Biochemist: The target is a phasin domain-containing protein from Candidatus Paracaedibacteraceae: MSQNPFQNMQDMVKDMSSKVMGNMDKESMMMSHRKNMEALTEANRMAVEVMKSIAQLQSQYVKQTFDDMASIMKDAMAHPPVSKEAVAKHTDHVKSHVEKVVGHSSNVAGAIAKSQKEIFDLMHKRYSEGMGEMIDLRDKMRTKH
The starting design is a 63-residue minibinder: SKEEEEYFDIQIEREKVALKLLKKLYKARKKAAKANGGNGFLSIISNIAFFKAISLIFSLLFN

Folding the sequences together gives this model.
């Protein structure tokens, strides 16, 4: 016993579309829905691709971090910080590592921002075109009457 | 017929609502991206939420 008003509305729309499709250009309606599905599939592909790029960036970052720490440790053991030059060199090493951490975070954020803009542009364009297609079909129905 | 006209009017209204929600979502994500200040971790979480919201808006067109 389901009394969900949204489900009832959805069921009514499905029933109406069945009856209306028998009297309309089914090919045009099916093409419009196919275009919607293609746009969603492309948006999903874009999202998957950016997540793959982020995973690659994370892998490179982890490797670079371990390589940097190993280099810093190796240098500190071979050249104990007993002079101003040795301390300054060690400090520059640490500073360079910190800058890489900041740069990596910014790169990830930038890639995501670009992906979100591309997905928005795609979906906005498709929905705008889809609305125009429904308006055109409605106008054709009115003209034929 | 009245049924055919009502069907298309409903579909057009669903498209209008989807476009409105899509624009609201993108504006909210741009604002959140600014607030994240380029933080990569926060941006990843925000992107997951963004794509989930995109899927929900899309469902308005398929029941």
């Amino acid at each position: 016993m389901s009394q969900n008003p949204f489900q009832n509305m959805q069921d009514m729309v499905k029933d109406m579309s069945s009856k209306v499709m028998g009297n309309m250009d089914k090919e045009s309606m099916m093409m419009s829905h196919r275009k919607n599905m293609e746009a969603l599939t492309e948006a999903n592909r874009m999202a998957v691709e950016v997540m793959k790029s982020i995973a690659q960036l994370q892998s490179q970052y982890v490797k670079q971090t371990f390589d940097d720490m190993a280099s810093i440790m190796k240098d500190a053991m071979a050249h104990p910080p007993v002079s101003k030059e040795a301390v300054a060199k060690h400090t520059d090493h640490v500073k360079s590592h910190v800058e890489k951490v900041v740069g990596h975070s910014s790169n990830v954020a930038g890639a995501i921002a670009k992906s979100q803009k591309e997905i928005f542009d795609l979906m906005h364009k498709r929905y705008s075109e889809g609305m125009g297609e429904m308006i055109d079909l409605r106008d054709k129905m009115r003209t034929k009457h | 017929s009245k049924e055919e006209e009502e069907y298309f009017d409903i579909q057009i209204e669903r498209e209008k609502v989807a476009l409105k929600l899509l624009k609201k979502l993108y504006k909210a994500r741009k604002k959140a991206a600014k607030a994240n200040g380029g933080n990569g971790f926060l941006s990843i979480i925000s992107n997951i939420a963004f794509f989930k919201a995109i899927s929900l808006i899309f469902s308005l067109l398929f029941n």
How does it sit?

Structural biologist: Its two helices lie against a helical, methionine-rich surface. The first runs along the target from K117 to R142, combining hydrophobic contacts with salt bridges to R138 and R142. The second reaches target residues including N36, A47, I112 and Q116. All the structures and effects we discuss are computed, not measured.

Biochemist: Each step changes the best design so far, the parent sequence. What does E5D+G38D do?

Structural biologist: It comes out level in the prediction, so the parent stays. The shorter D5 keeps the salt bridge to target R142, and in the binder's loop D38 rests against target S106, which glycine only brushed.

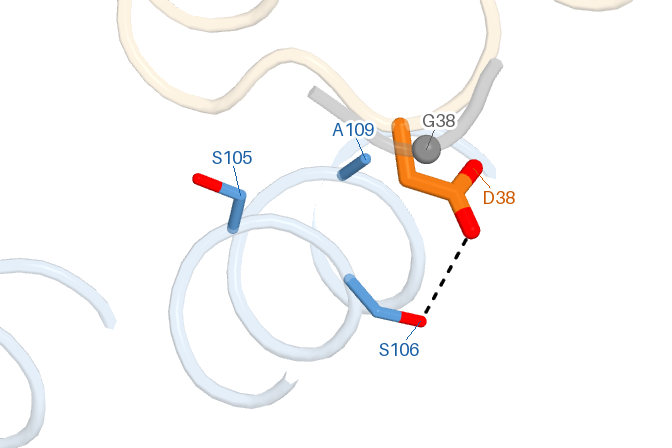
G38D beside target S105, S106 and A109, with the old side chain gray, the new one orange and the target's residues blue. Each close-up shows one of several predicted models, with close polar atoms joined by dashes; a bond that most other predictions lack is treated as absent in the text.

Biochemist: And E4F+I44L+L61M?

Structural biologist: The calculation disfavors it, and it is dropped. In the parent, E4 meets target V20 and M141, I44 meets V108 and I112, and L61 meets Y127. The variant cannot be placed reliably, so no single substitution can be blamed.

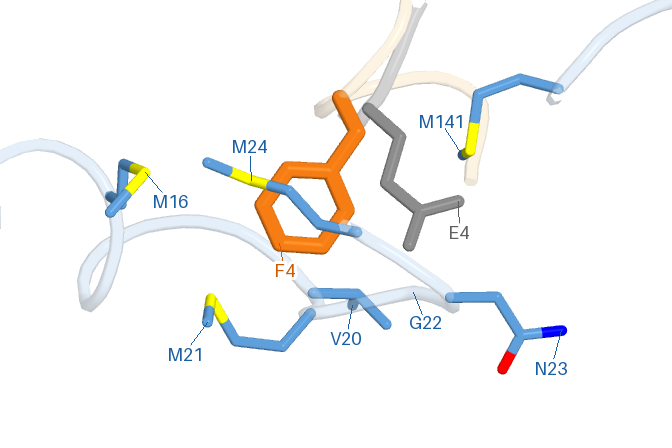
E4F with target residues including V20 and M141.

Biochemist: What about L22W, in the first helix?

Structural biologist: That falls far behind in the prediction and is discarded. L22 nestles among target F120, M123, H124 and Y127. Tryptophan yields no trustworthy arrangement of the complex; plausibly its double ring is too large for a space that suits leucine.

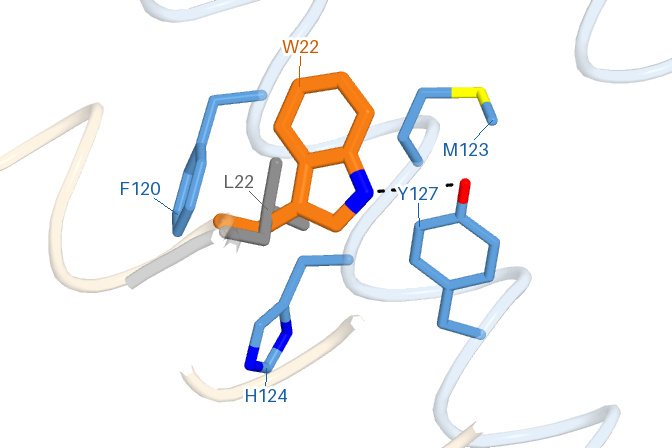
L22W among target F120, M123, H124 and Y127.

Biochemist: How does Y26R+N63V fare?

Structural biologist: The calculation has no real preference, and the parent stands. Y26 lies against target K117 and F120, while arginine keeps only F120. The binder's terminal residue goes from grazing the target to having no stable contact. Elsewhere, binder F51 gains target M51 and I119 as L19 and L22 lose target H124, so gains and losses may cancel.

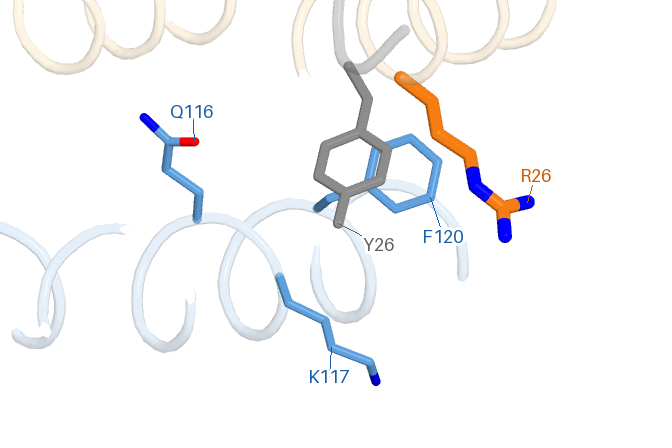
Y26R near target Q116, K117 and F120.

Biochemist: And S1I?

Structural biologist: The prediction is essentially unchanged, so serine stays. It skims target M141, whereas isoleucine leans on target H145, and binder F8 loses target M24. A contact between chain ends probably adds little.

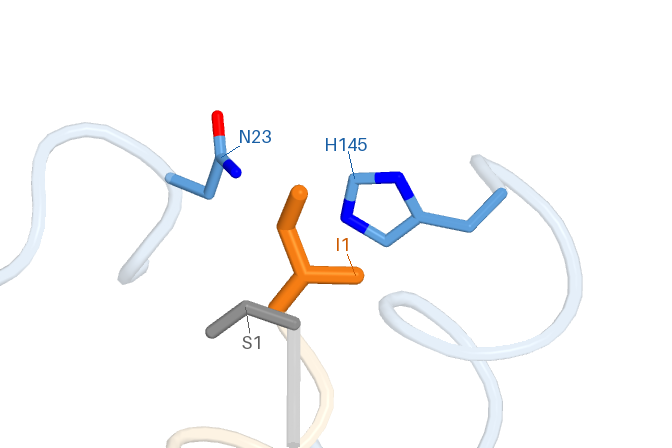
S1I with target N23 and H145.

Biochemist: What happens with I44D, in the second helix?

Structural biologist: It comes out behind in the prediction and is set aside. I44 sits against target V108 and I112, and with aspartate the binder's placement becomes uncertain. The likely cost is putting a charge, which needs water or a polar partner, against hydrocarbon.

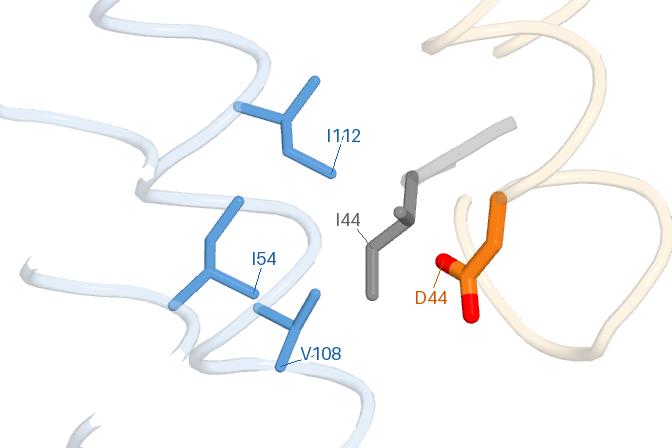
I44D near target I54, V108 and I112.

Biochemist: What about E3V?

Structural biologist: It is neither favored nor disfavored, and we keep the parent. Both side chains only skim target M16 and V20, apparently too lightly for their chemistry to matter.

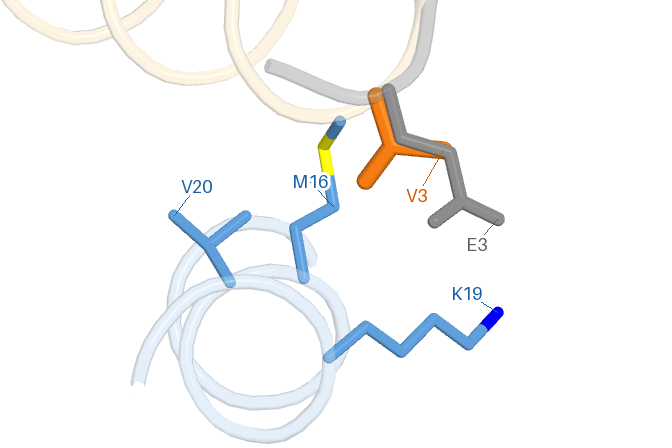
E3V beside target M16, K19 and V20.

Biochemist: And K2M+F51I?

Structural biologist: This pair is strongly favored by the calculation and becomes the parent sequence. Position 2 has no lasting target contact with either residue. Binder F51 lay against target N44 and A47; I51 keeps both and adds A43, while binder I44 gains target M51. A compact, branched side chain may let the helix settle closer over those small alanines. That makes F51I the likelier cause, though it is not tested alone.

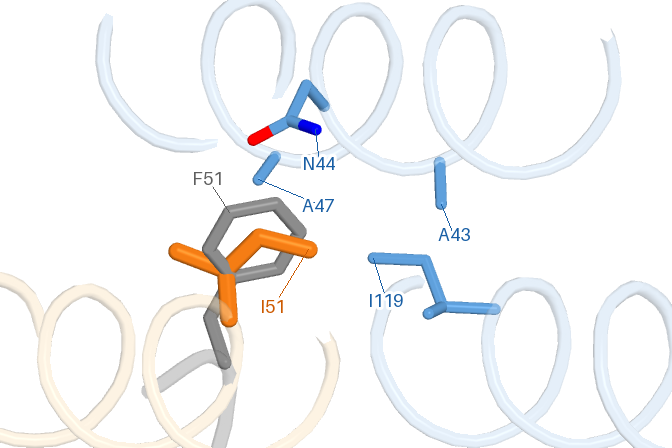
F51I with target A43, N44, A47 and I119.

Biochemist: What does I44Y do on that parent?

Structural biologist: It lands far behind in the prediction, so isoleucine stays. I44 now contacts target M51 and I54, and tyrosine keeps only M51. Binder I48 also loses target M51, and binder I51 loses A43 and N44. The loop gains backbone hydrogen bonds to target S105, and E3 a salt bridge to target K19, without making up for it. I infer that the ring disturbs the second helix's close fit.

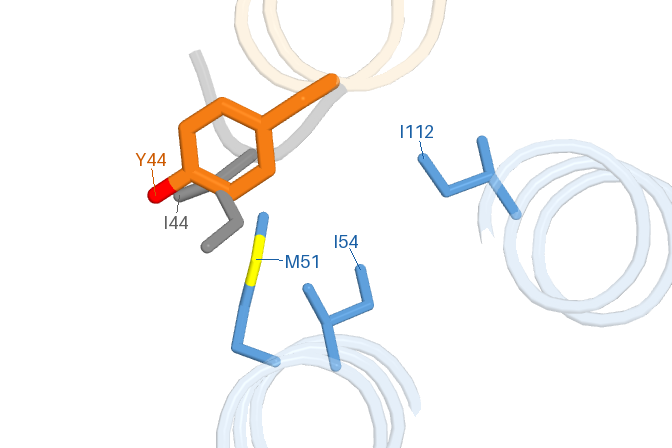
I44Y near target M51, I54 and I112.

Biochemist: And E5S+R29Y+I44F?

Structural biologist: The set is disfavored by the calculation and not kept. S5 swaps the salt bridge to target R142 for a hydrogen bond, although binder D9 picks up that bridge. Position 29 only grazes target Q116 either way. F44, like tyrosine, holds target M51 but loses I54, and binder N47 hydrogen-bonds to the backbone of target A47 instead of to Q116. The ring is a suspect, but the causes cannot be separated.

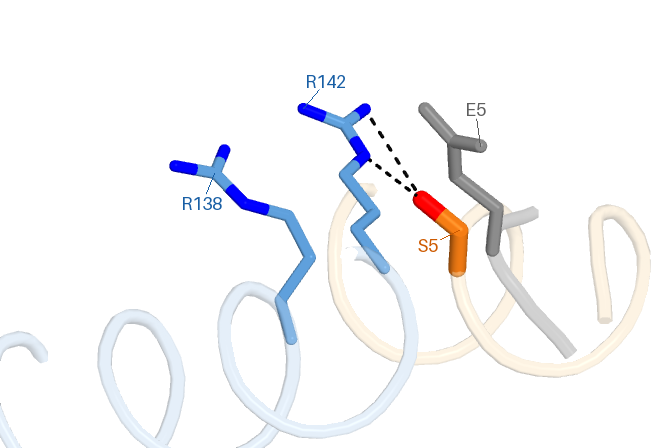
E5S with target R138 and R142.

Biochemist: How about L61R?

Structural biologist: The prediction puts it behind, and leucine remains. L61 rests on target Y127. Arginine keeps that contact and hydrogen-bonds to target N36, but brings its positive charge close to target R126. Binder E15 also loses target G130, and L22 loses Y127. Repulsion and looser packing probably outweigh the added hydrogen bonding.

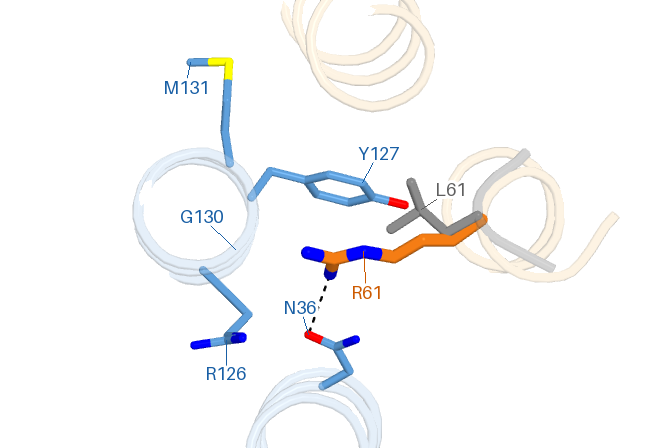
L61R with target residues including N36, R126 and Y127.

Biochemist: And next door, F62H?

Structural biologist: That comes out ahead in the prediction and becomes the parent sequence. Both rings lie against target H33, and binder L22 loses target Y127, so the contacts do not explain the gain. A smaller, polar ring may simply suit the neighborhood of target H33 and N36.

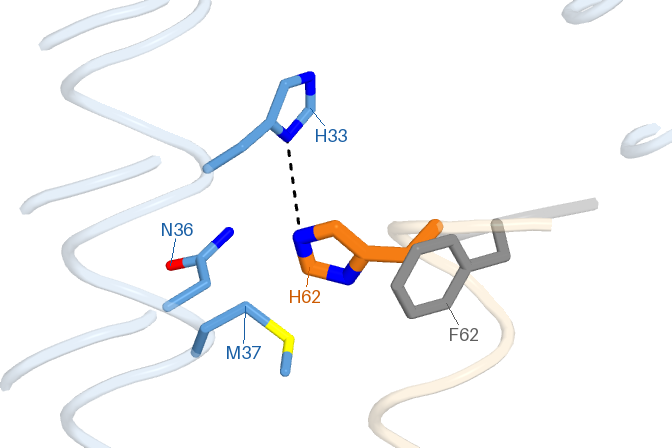
F62H beside target H33, N36 and M37.

Biochemist: What about E4L+E15Y+G37A?

Structural biologist: The calculation favors it, and all three are carried forward. L4 keeps target M141, now with a nonpolar side chain, and A37 brushes target S105 as glycine did. E15 contacted target G130 and M131; Y15 adds Y127 and M134 and hydrogen-bonds to N36. Binder L22 regains target Y127 but loses H124. Glycine leaves room for a ring above it, so tyrosine is a plausible contributor, but the credit belongs to the set.

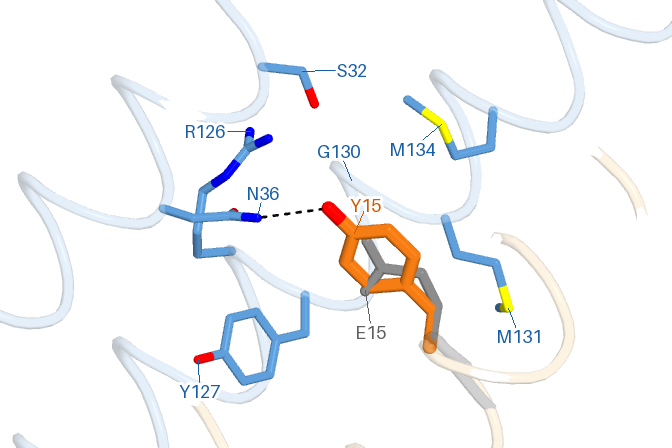
E15Y with target residues including N36, Y127, G130, M131 and M134.

Biochemist: And K23A+N39L?

Structural biologist: It is heavily disfavored by the calculation, so the parent holds. Position 23 barely reaches target F120 before or after, and loop position 39 loses a faint contact with target V108. Further off, binder I54 loses target I119 and H62 loses N36. The local contacts hardly explain so large a drop; an effect on the binder's own shape is possible.

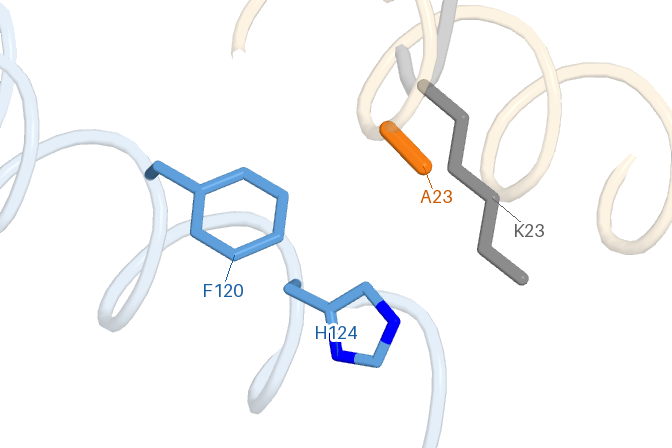
K23A near target F120 and H124.

Biochemist: What does F8I+L19D do?

Structural biologist: It draws level in the prediction and is not adopted. I8 keeps target M29, M134, L137 and R138 but loses M141. D19 gives up leucine's contact with target M131, stays against Y127, and turns the H124 contact into a hydrogen bond. That bond, along with binder L4 reaching target M29 and L22 regaining H124, may offset the losses.

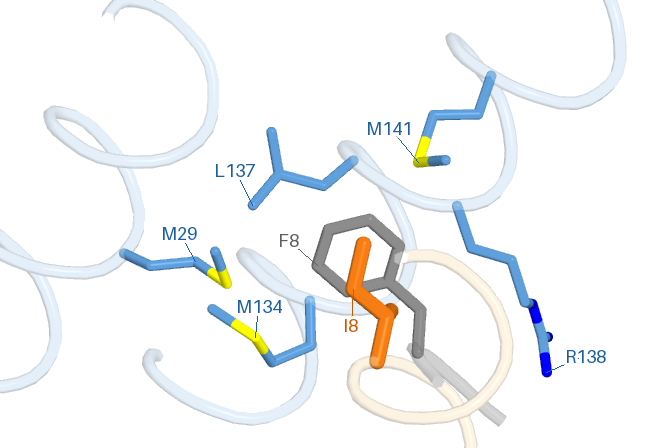
F8I among target M29, M134, L137, R138 and M141.

Biochemist: And E3D?

Structural biologist: The calculation is indifferent, and the parent stays. Neither acid holds a contact with the target, and binder Y7 reaching target M12 makes no evident difference.

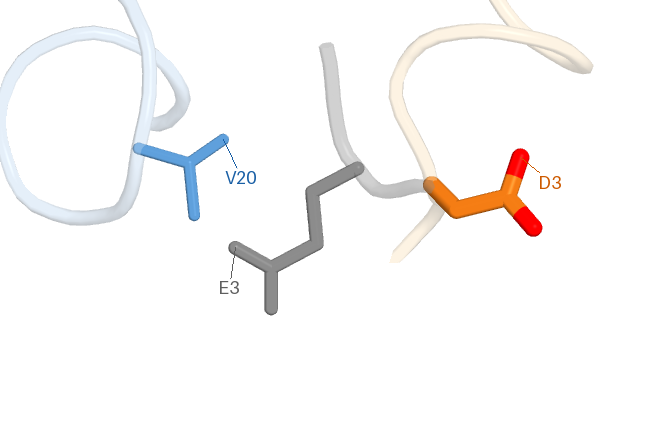
E3D near target V20.

Biochemist: Which design is best overall?

Structural biologist: The one carrying K2M+E4L+E15Y+G37A+F51I+F62H. It comes out far ahead of the start, with a confidently predicted interface: SMELEEYFDIQIERYKVALKLLKKLYKARKKAAKANAGNGFLSIISNIAFIKAISLIFSLLHN

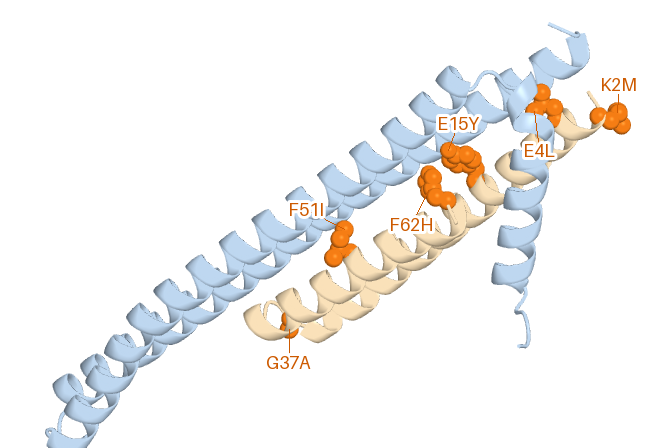
The final complex, target pale blue and binder pale orange, with side chains that differ from the start as orange spheres.

Biochemist: So what does this target want from a binder?

Structural biologist: The predictions favor closely fitted hydrophobic side chains with polar partners at the edges. On the binder's first helix, F8 and I12 cover the patch around target M134, Y15 lies over G130, and L22 fits among F120, M123 and Y127. E5 and D9 pair with target R142 and R138.

On the second helix, the calculation favors branched aliphatic residues: I44 against target M51 and I54, and I51, introduced alongside K2M, over target A43 and A47. Binder N47 hydrogen-bonds to target Q116, F58 covers target M37 and L40, and L61 rests on Y127. At 62, histidine is favored over phenylalanine, and in the final model it hydrogen-bonds to target N36.

The predictions argue against tryptophan at binder position 22, aspartate or tyrosine at 44, arginine at 61 near target R126, and K23A+N39L together. Positions 1 and 3 appear tolerant, with little gained from the substitutions tried.